The target is a DUF4351 domain-containing protein from Poribacteria bacterium.

Target sequence: MANQQGIHQGAKESTIEGILEALELRFRPNPMPDLKPILAGIDDLQRLKQLRRAAMQAETLEEFTSTLSDESL

Starting nanobody, numbered sequentially like the target: QVQLVESGGGLVQAGGSLRLSCAASGSTSRIHTDGWYRQAPGKERELVAAIKVGSGNPYYADSVKGRFTISRDNAKNTVYLQMNSLKPEDTAVYYCAAFILSEFRWYWGQGTQVTVSS

Co-folded model of the target and the binder:
């Protein structure tokens, strides 16, 4: 049924928005590239949550992008 | 350091099909994701479809799901957009784009015009 998929999709979207907010706030890329197509291709919610944690904890943008490139399904 | 060249645009009747191609050259082994964006007159550029290099996982905007298919020929470093059941609302300049993670940026083609007549 659509209810469980809708909850999962909503959690993904919220997690993606959190990643984008953390990156903008902490690293202020100039300009910020459109990352939605990059992140929307990640189906695993736990992986997205891991990336959100990385966006909040990485010391540099390069550390974050290294985490993004390690594993993506 | 990546150059992108689109082709395949043109004029087509509503209900028809077109296949866009985007050939990449330069530092192509570093491409993380290929995408197609479009921009209609008076509107902002919008994402149409994307495909992650490697996994091949596609993403589609809701307005094109079921009608458009993105695919990639890794040997040729070429990404395609098969556009079926075209509508006048699909009229736009279509831009090929490639994201290079190590540079944290998109590279863009110059665009190809797609015009769908009713």
């Amino acid at each position: 049924m659509a209810n469980q998929q809708g909850i999962h999709q909503g959690a993904k979207e919220s997690t993606i928005e959190g990643i984008l907010e953390a990156l903008e706030l902490r690293f202020r890329p100039n300009p910020m590239p459109d990352l939605k197509p990059i992140l929307a291709g990640i189906d695993d919610l736990q992986r997205l949550k891991q990336l959100r944690r990385a966006a909040m904890q990485a010391e540099t943008l390069e550390e974050f992008t290294s985490t993004l490139s390690d594993e993506s399904l | 350091q990546v150059q992108l060249v689109e082709s395949g645009g043109g004029l087509v009747q509503a209900g028809g099909s077109l296949r866009l191609s985007c050939a990449a050259s330069g530092s192509t082994s570093r491409i993380h994701t290929d995408g197609w964006y479009r921009q209609a007159p008076g509107k902002e550029r919008e994402l149409v479809a994307a495909i992650k290099v490697g996994s091949g996982n596609p993403y589609y905007a809701d307005s094109v799901k079921g009608r458009f298919t993105i695919s990639r020929d890794n040997a040729k470093n070429t990404v395609y957009l098969q556009m079926n059941s075209l509508k006048p609302e699909d009229t736009a300049v279509y831009y090929c784009a490639a994201f290079i993670l190590s540079e944290f940026r998109w590279y863009w083609g110059q665009g190809t015009q797609v015009t769908v007549s009713s």

All structures and binding effects here are computed predictions, and none has been measured.

## Step 1

What do H32Y, N57R and Y59L do to the starting nanobody?

Prediction: The modelled interaction gets stronger. In CDR1, Tyr32 keeps histidine's contact with target Ile38, reaches Ser69 and hydrogen-bonds to the Leu68 backbone. In CDR2, Arg57 preserves asparagine's hydrogen bond to the target's Gly41 backbone and adds a salt bridge to Asp43, while Leu59 touches Pro37 as well as Ala40. Binder Lys52 also pairs with target Glu71. The substitutions share the credit, and this design becomes the baseline.

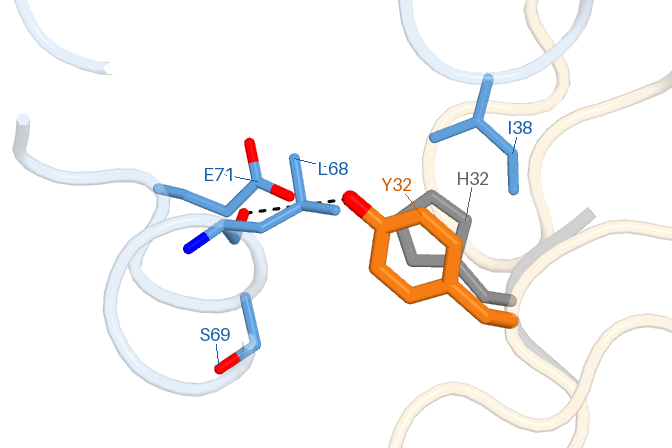
H32Y near target Ile38, Leu68, Ser69 and Glu71, with the old side chain gray, the new one orange and the target blue. Each close-up shows one of several predicted models, with close polar atoms joined by dashes; only those that persist from model to model count as bonds in the text.

## Step 2

How does the baseline respond to Y32L, L101I and F104L?

Prediction: Predicted affinity is much lower. In CDR3, Phe104 lies against target Pro29, Pro33, Leu35, Leu61 and Thr65, whereas Leu104 meets only Glu62 and Thr65. Leu32 retains just target Ile38, and Ile101 keeps leucine's partners. The lost hydrophobic contact at 104 is a likely contributor. The baseline stands.

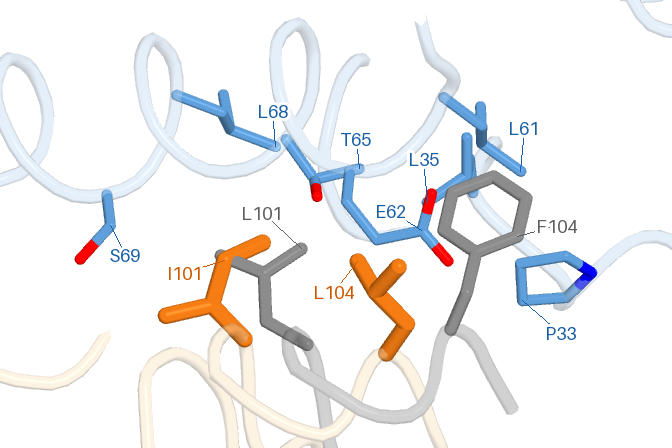
F104L and L101I near target Pro33, Leu35, Leu61, Thr65 and Leu68.

## Step 3

What if F104L is paired with Y32W?

Prediction: Predicted binding is reduced. This time Leu104 holds most of phenylalanine's target partners, missing only Pro29. Trp32 reaches target Glu71 but lacks tyrosine's hydrogen bond to Leu68. Binder Phe99 and Trp106 both lose target Pro33, suggesting that CDR3 sits less snugly. Neither substitution is kept.

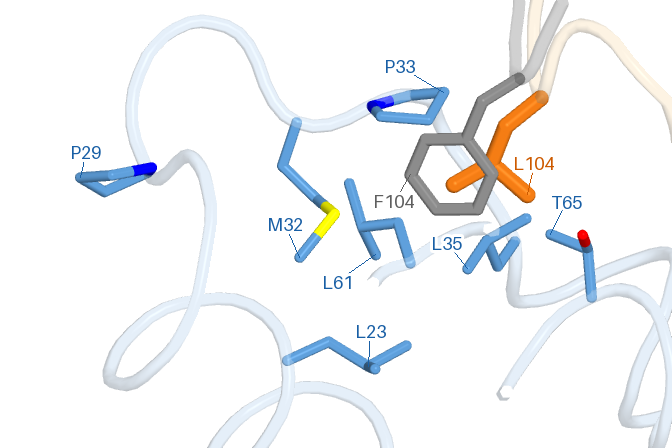
F104L among target Pro29, Pro33, Leu35, Leu61 and Thr65.

## Step 4

What follows from R57K, F99Y and L101E?

Prediction: Predicted affinity decreases sharply, and the complex is too uncertain for its contacts to be read. In the baseline, CDR3's Phe99 rests on target Pro33, Leu35 and Ile38, and Leu101 on Thr65, Leu68 and Ser69. Bringing a hydroxyl and a charge onto this largely nonpolar surface may be costly. All three are discarded.

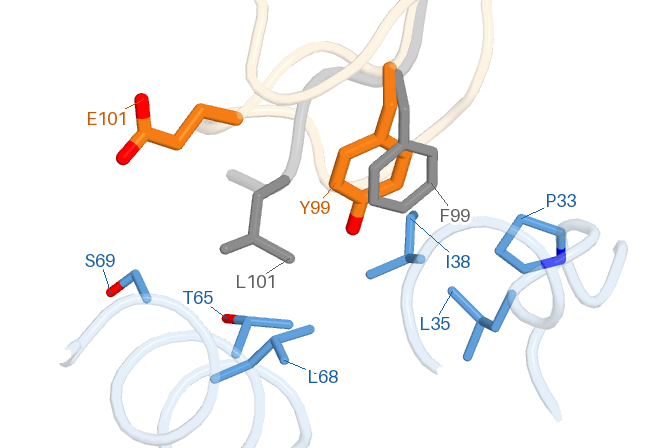
F99Y and L101E overlaid on the baseline pose, near target Pro33, Leu35, Ile38 and Leu68.

## Step 5

How do Y32D, L101T and F104Y affect the interface?

Prediction: The modelled interaction gets much weaker. The nanobody shifts, Asp32 only grazes target Ile38, and Thr101 loses Thr65. Tyr104 trades target Pro29 for Leu68, and binder Lys52 parts from target Glu71. Shorter, more polar side chains at 32 and 101 probably cover the surface poorly. The baseline is retained.

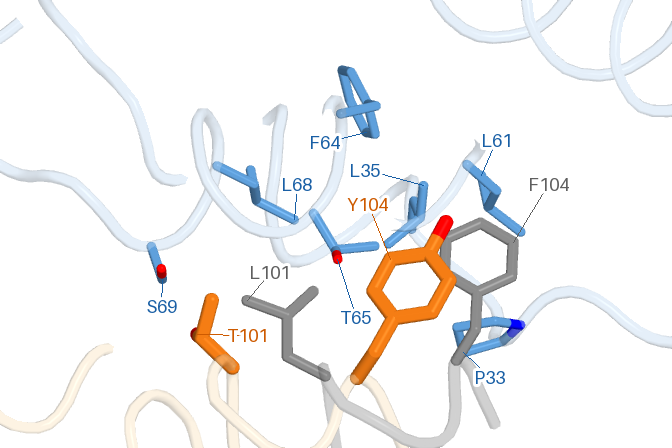
F104Y and L101T near target Leu35, Leu61, Thr65 and Leu68.

## Step 6

What happens with R30S, R57N and L59Y?

Prediction: Predicted affinity is lower. Binder position 30 has no lasting target contact either way. The other substitutions restore starting residues: Asn57 still bonds to target Gly41 but cannot form the Asp43 salt bridge, and Tyr59 touches Ala40 without Pro37. This suggests the CDR2 pair contributed in step 1, so Arg57 and Leu59 stay.

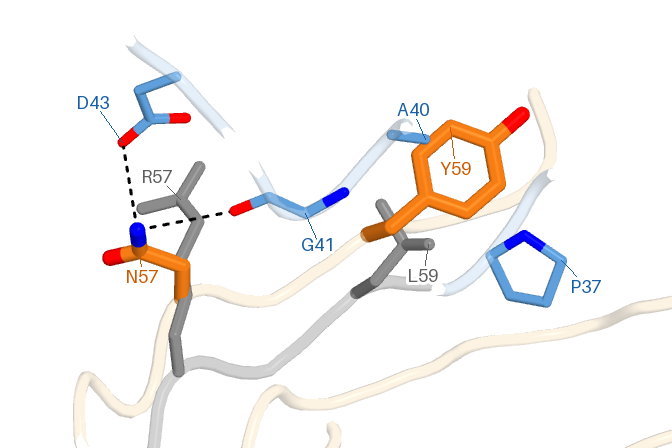
L59Y and R57N beside target Pro37, Ala40, Gly41 and Asp43.

## Step 7

Where do R57S, F99Y and F104Y lead?

Prediction: Predicted binding is greatly reduced, with no reliable placement of the nanobody. Serine lacks arginine's reach and charge for target Asp43, and both tyrosines bring hydroxyls toward the hydrophobic patch around target Leu35. Either effect could matter. The baseline is unchanged.

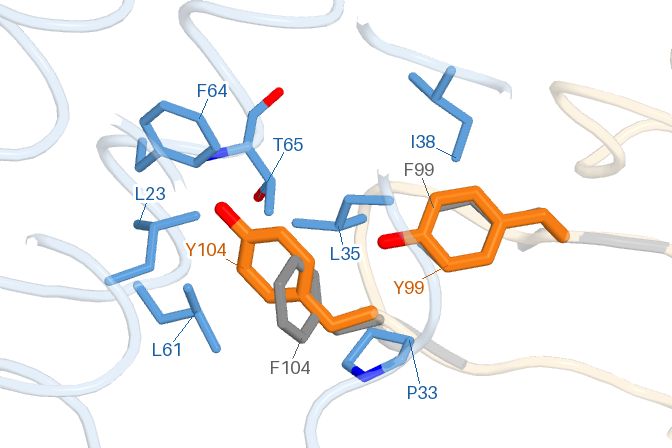
F104Y and F99Y overlaid on the baseline pose, near target Pro33, Leu35, Ile38 and Leu61.

## Step 8

What is the effect of L59Y with F104V?

Prediction: Predicted affinity decreases steeply. Val104 touches target Leu61, Glu62 and Thr65 but gives up Pro29, Pro33 and Leu35, probably being too short to span the patch. Tyr59 again loses target Pro37, and the salt bridge from binder Lys52 disappears. Both substitutions are dropped.

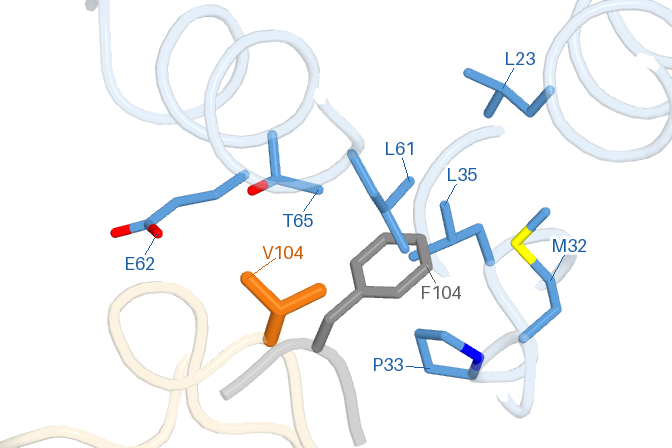
F104V near target Pro33, Leu35, Leu61, Glu62 and Thr65.

## Step 9

How does the design fare with Y32F and L101F?

Prediction: The modelled interaction gets weaker. Phe32 lacks tyrosine's hydroxyl and keeps only target Ile38, losing Ser69 and the bond to Leu68. Phe101 exchanges target Thr65 for Ile38, and binder Lys52 loses its salt bridge. Extra hydrophobicity alone does not seem to help here, and the baseline stands.

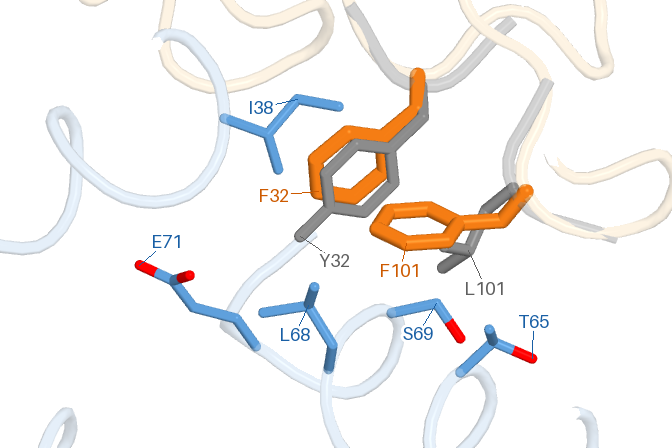
L101F and Y32F near target Ile38, Thr65, Leu68 and Ser69.

## Step 10

What do K52N, R57H and L101H change?

Prediction: Predicted affinity is lower. Both CDR2 salt bridges vanish: Asn52 has no stable target partner, and His57 merely rests against target Gly41. His101 keeps target Leu68 but loses Thr65 and Ser69. Long, positive side chains appear better suited to the target's acidic Asp43 and Glu71. Nothing carries forward.

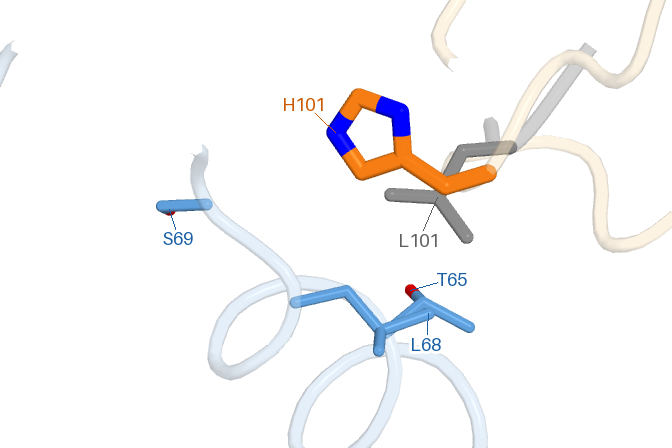
L101H beside target Thr65, Leu68 and Ser69.

## Step 11

What results from F99M, F104P and W106L?

Prediction: Predicted binding is heavily reduced, and no dependable pose emerges. All three original CDR3 rings contact target Pro33, and Trp106 also hydrogen-bonds to the Asp34 backbone. The replacements are nonpolar but offer less surface, and proline may distort the loop. The baseline keeps its aromatics.

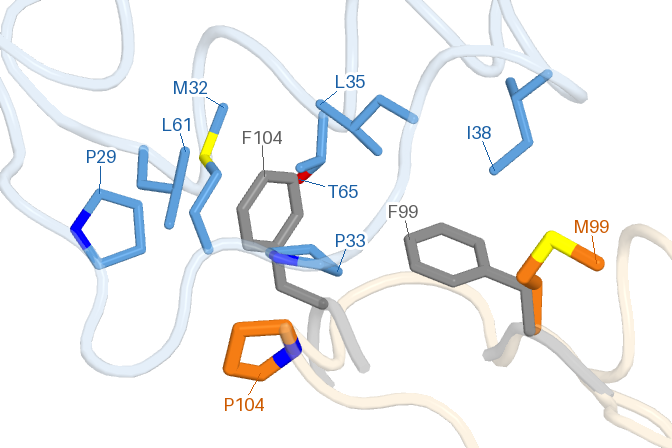
F104P and F99M overlaid on the baseline pose, near target Pro33, Leu35, Ile38 and Leu61.

## Step 12

What comes of A50I and L59V?

Prediction: Predicted affinity increases. In CDR2, Ala50 only brushes target Pro37, whereas Ile50 sits against both Pro37 and Ile38, plausibly filling spare space. Val59 keeps leucine's contacts with target Pro37 and Ala40. Binder Thr33 and Trp106 regain target Ile38, though Trp106 leaves Pro37, and framework Tyr37 settles against target Asp34. Neither substitution is tested alone, and both enter the new baseline, where Tyr32 contacts only target Ile38.

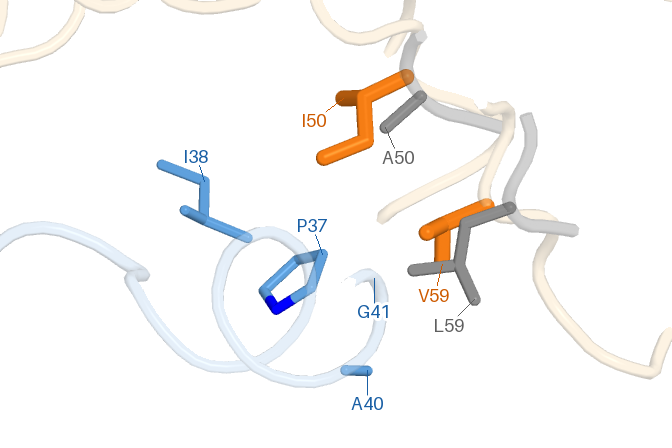
L59V and A50I beside target Pro37, Ile38, Ala40 and Gly41.

## Step 13

How does this baseline respond to R57L, F99G and L101E?

Prediction: The modelled interaction gets far weaker, leaving the binding geometry uncertain. Leucine cannot reproduce Arg57's polar bonds, glycine removes the ring covering target Leu35 and Ile38, and glutamate brings charge toward Leu68. Their separate effects are unknown, and none is adopted.

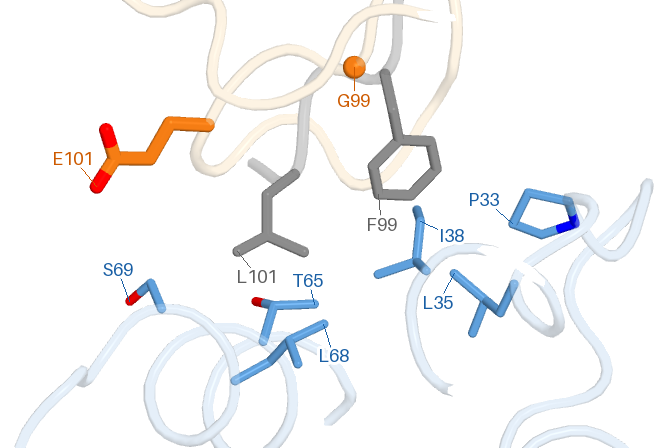
F99G and L101E overlaid on the baseline pose, near target Leu35, Ile38, Thr65 and Leu68.

## Step 14

What happens under Y32L, T33R and R57K?

Prediction: Predicted affinity is much lower, without a trustworthy pose. Binder Tyr32 and Thr33 both touch target Ile38, where a large, charged arginine may fit badly. Lys57 preserves the positive charge but has fewer hydrogen-bond options than arginine. The cause remains unresolved, and the baseline stands.

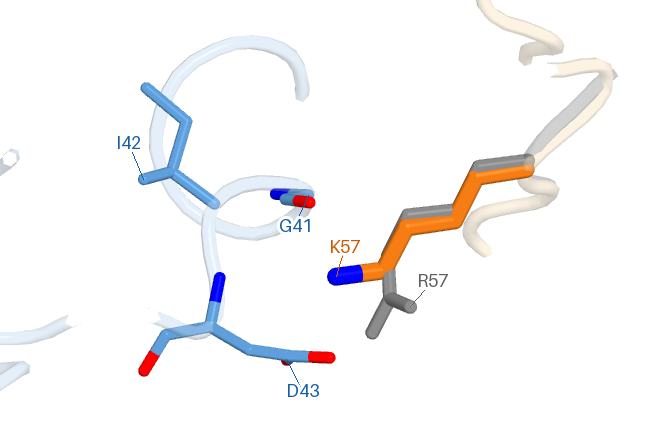
R57K overlaid on the baseline pose, beside target Gly41, Ile42 and Asp43.

## Step 15

What do Y32V, F104K and W106D do together?

Prediction: Predicted binding is sharply reduced, and the nanobody cannot be placed with confidence. Two charges replace rings that cover the target's hydrophobic patch, and Asp106 might also repel target Asp34. Val32 offers target Ile38 a smaller side chain. All three are discarded.

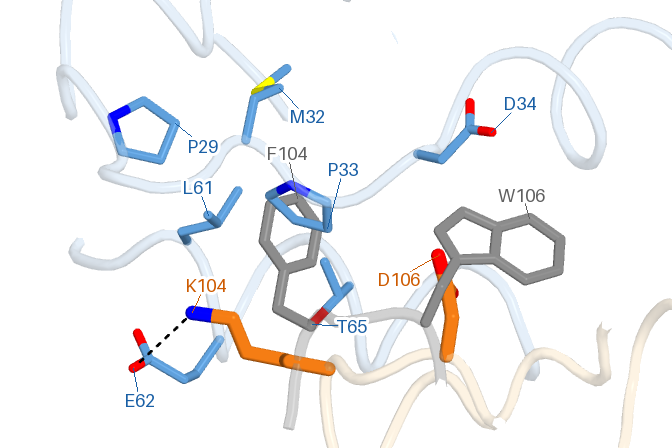
F104K and W106D near target Pro33, Asp34, Leu61 and Thr65.

## Step 16

What is the outcome of K52R with W106R?

Prediction: Predicted affinity decreases greatly. Arg106 preserves the hydrogen bond to the target's Asp34 backbone but loses Pro33 and Ile38, and binder Tyr37 loses its hold on Asp34. Arg52 swaps the salt bridge with target Glu71 for a hydrogen bond to Ser72. Keeping the backbone bond at 106 is apparently not enough. Neither substitution is kept.

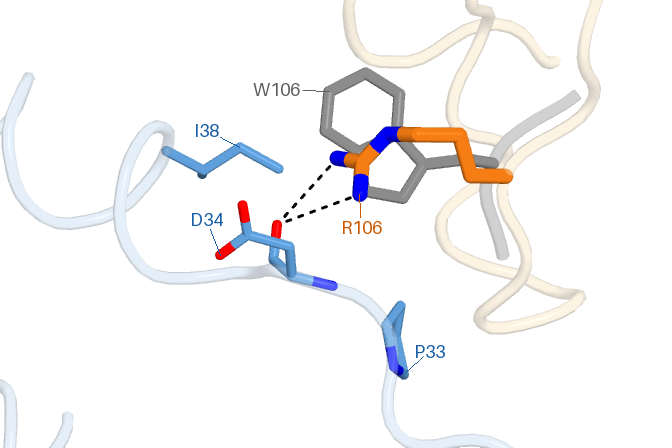
W106R beside target Pro33, Asp34 and Ile38.

## Step 17

How do Y32W and W106M compare with the baseline?

Prediction: The modelled interaction gets much weaker. Trp32 extends beyond target Ile38 to Leu68, Ser69 and Leu73, but Met106 keeps only Pro33, losing Ile38 and the Asp34 hydrogen bond. Binder Thr33 also leaves target Ile38. Wider contact at 32 seemingly cannot offset these losses, so the baseline remains.

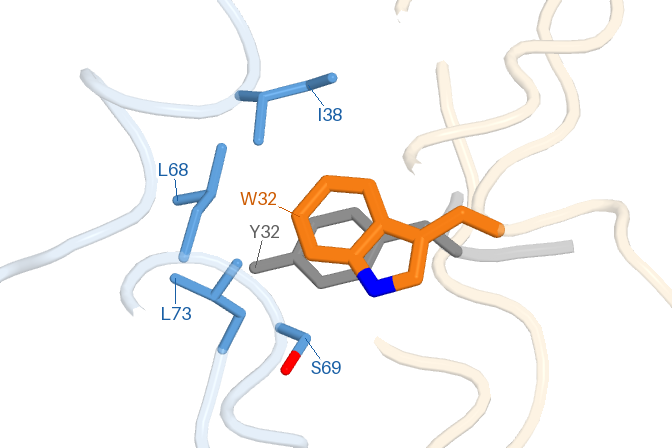
Y32W near target Ile38, Leu68, Ser69 and Leu73.

## Step 18

What follows from R57Q and F104I?

Prediction: Predicted affinity is far lower. Neutral Gln57 only skims target Gly41 and Asp43, forming neither of arginine's bonds. Ile104 gains target Glu62 but loses Pro29 and Leu35, suggesting that a branched chain fits this patch less well than a flat ring. Binder Ile50 and Phe99 also lose contact area. Both substitutions are dropped.

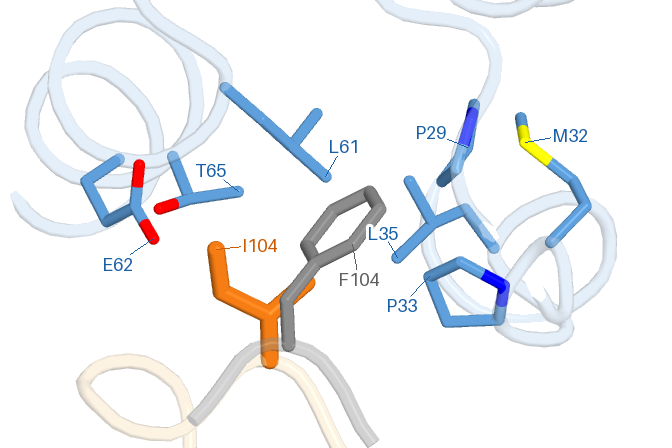
F104I among target Pro29, Pro33, Leu35, Leu61 and Glu62.

## Step 19

What do I50Y and R57H bring about?

Prediction: Predicted binding is greatly reduced. Tyr50 keeps target Pro37 but loses Ile38, perhaps because its ring is too bulky for the space. His57 makes only glancing contact with target Gly41 and Asp43, without the hydrogen bond or salt bridge. The baseline stands.

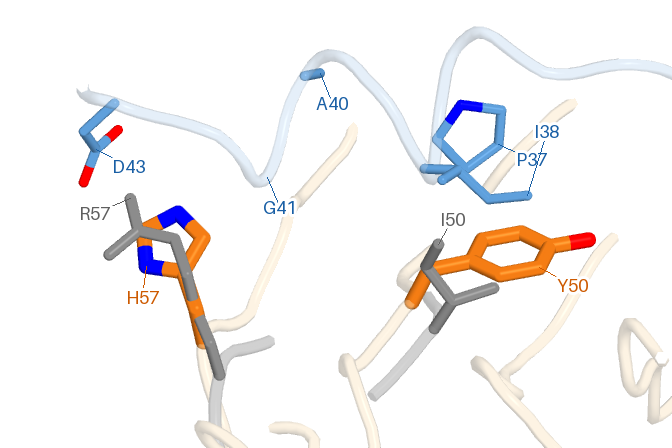
I50Y and R57H near target Pro37, Ile38, Gly41 and Asp43.

## The resulting design

The best design overall comes from step 12 and carries H32Y, A50I, N57R and Y59V. Its predicted affinity is much higher than the starting nanobody's, and its interface is modelled with confidence.

Final sequence: QVQLVESGGGLVQAGGSLRLSCAASGSTSRIYTDGWYRQAPGKERELVAIIKVGSGRPVYADSVKGRFTISRDNAKNTVYLQMNSLKPEDTAVYYCAAFILSEFRWYWGQGTQVTVSS

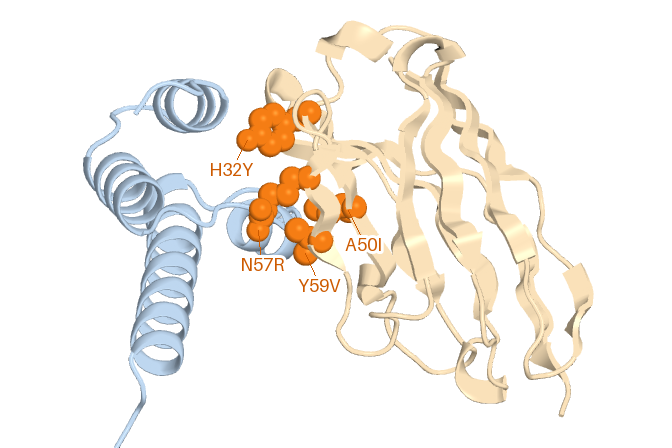
The whole final complex, with the target pale blue, the binder pale orange and side chains that differ from the start as orange spheres.

## What this target wants

The predictions favor an aromatic CDR3 over the target's hydrophobic patch. Binder Phe104 spans target Pro29, Pro33, Leu35, Leu61 and Thr65, while Phe99 covers Pro33, Leu35 and Ile38. Trp106 combines nonpolar contact with a hydrogen bond to the target's Asp34 backbone, and Leu101 supplies a medium-sized hydrophobe against target Thr65, Leu68 and Ser69.

Around target Pro37, Ile38 and Ala40, they favor aliphatic side chains at binder positions 47, 50 and 59, alongside Tyr32 and Thr33. Polar anchors complete the interface: binder Arg57 to target Gly41 and Asp43, binder Lys52 to target Glu71, and binder Tyr37 to target Asp34.

The predictions argue against shrinking the CDR3 rings, adding charges or hydroxyls over the hydrophobic patch, placing a bulky ring at 50 and replacing Arg57. Because substitutions are always tested in groups, each single-position preference remains an inference.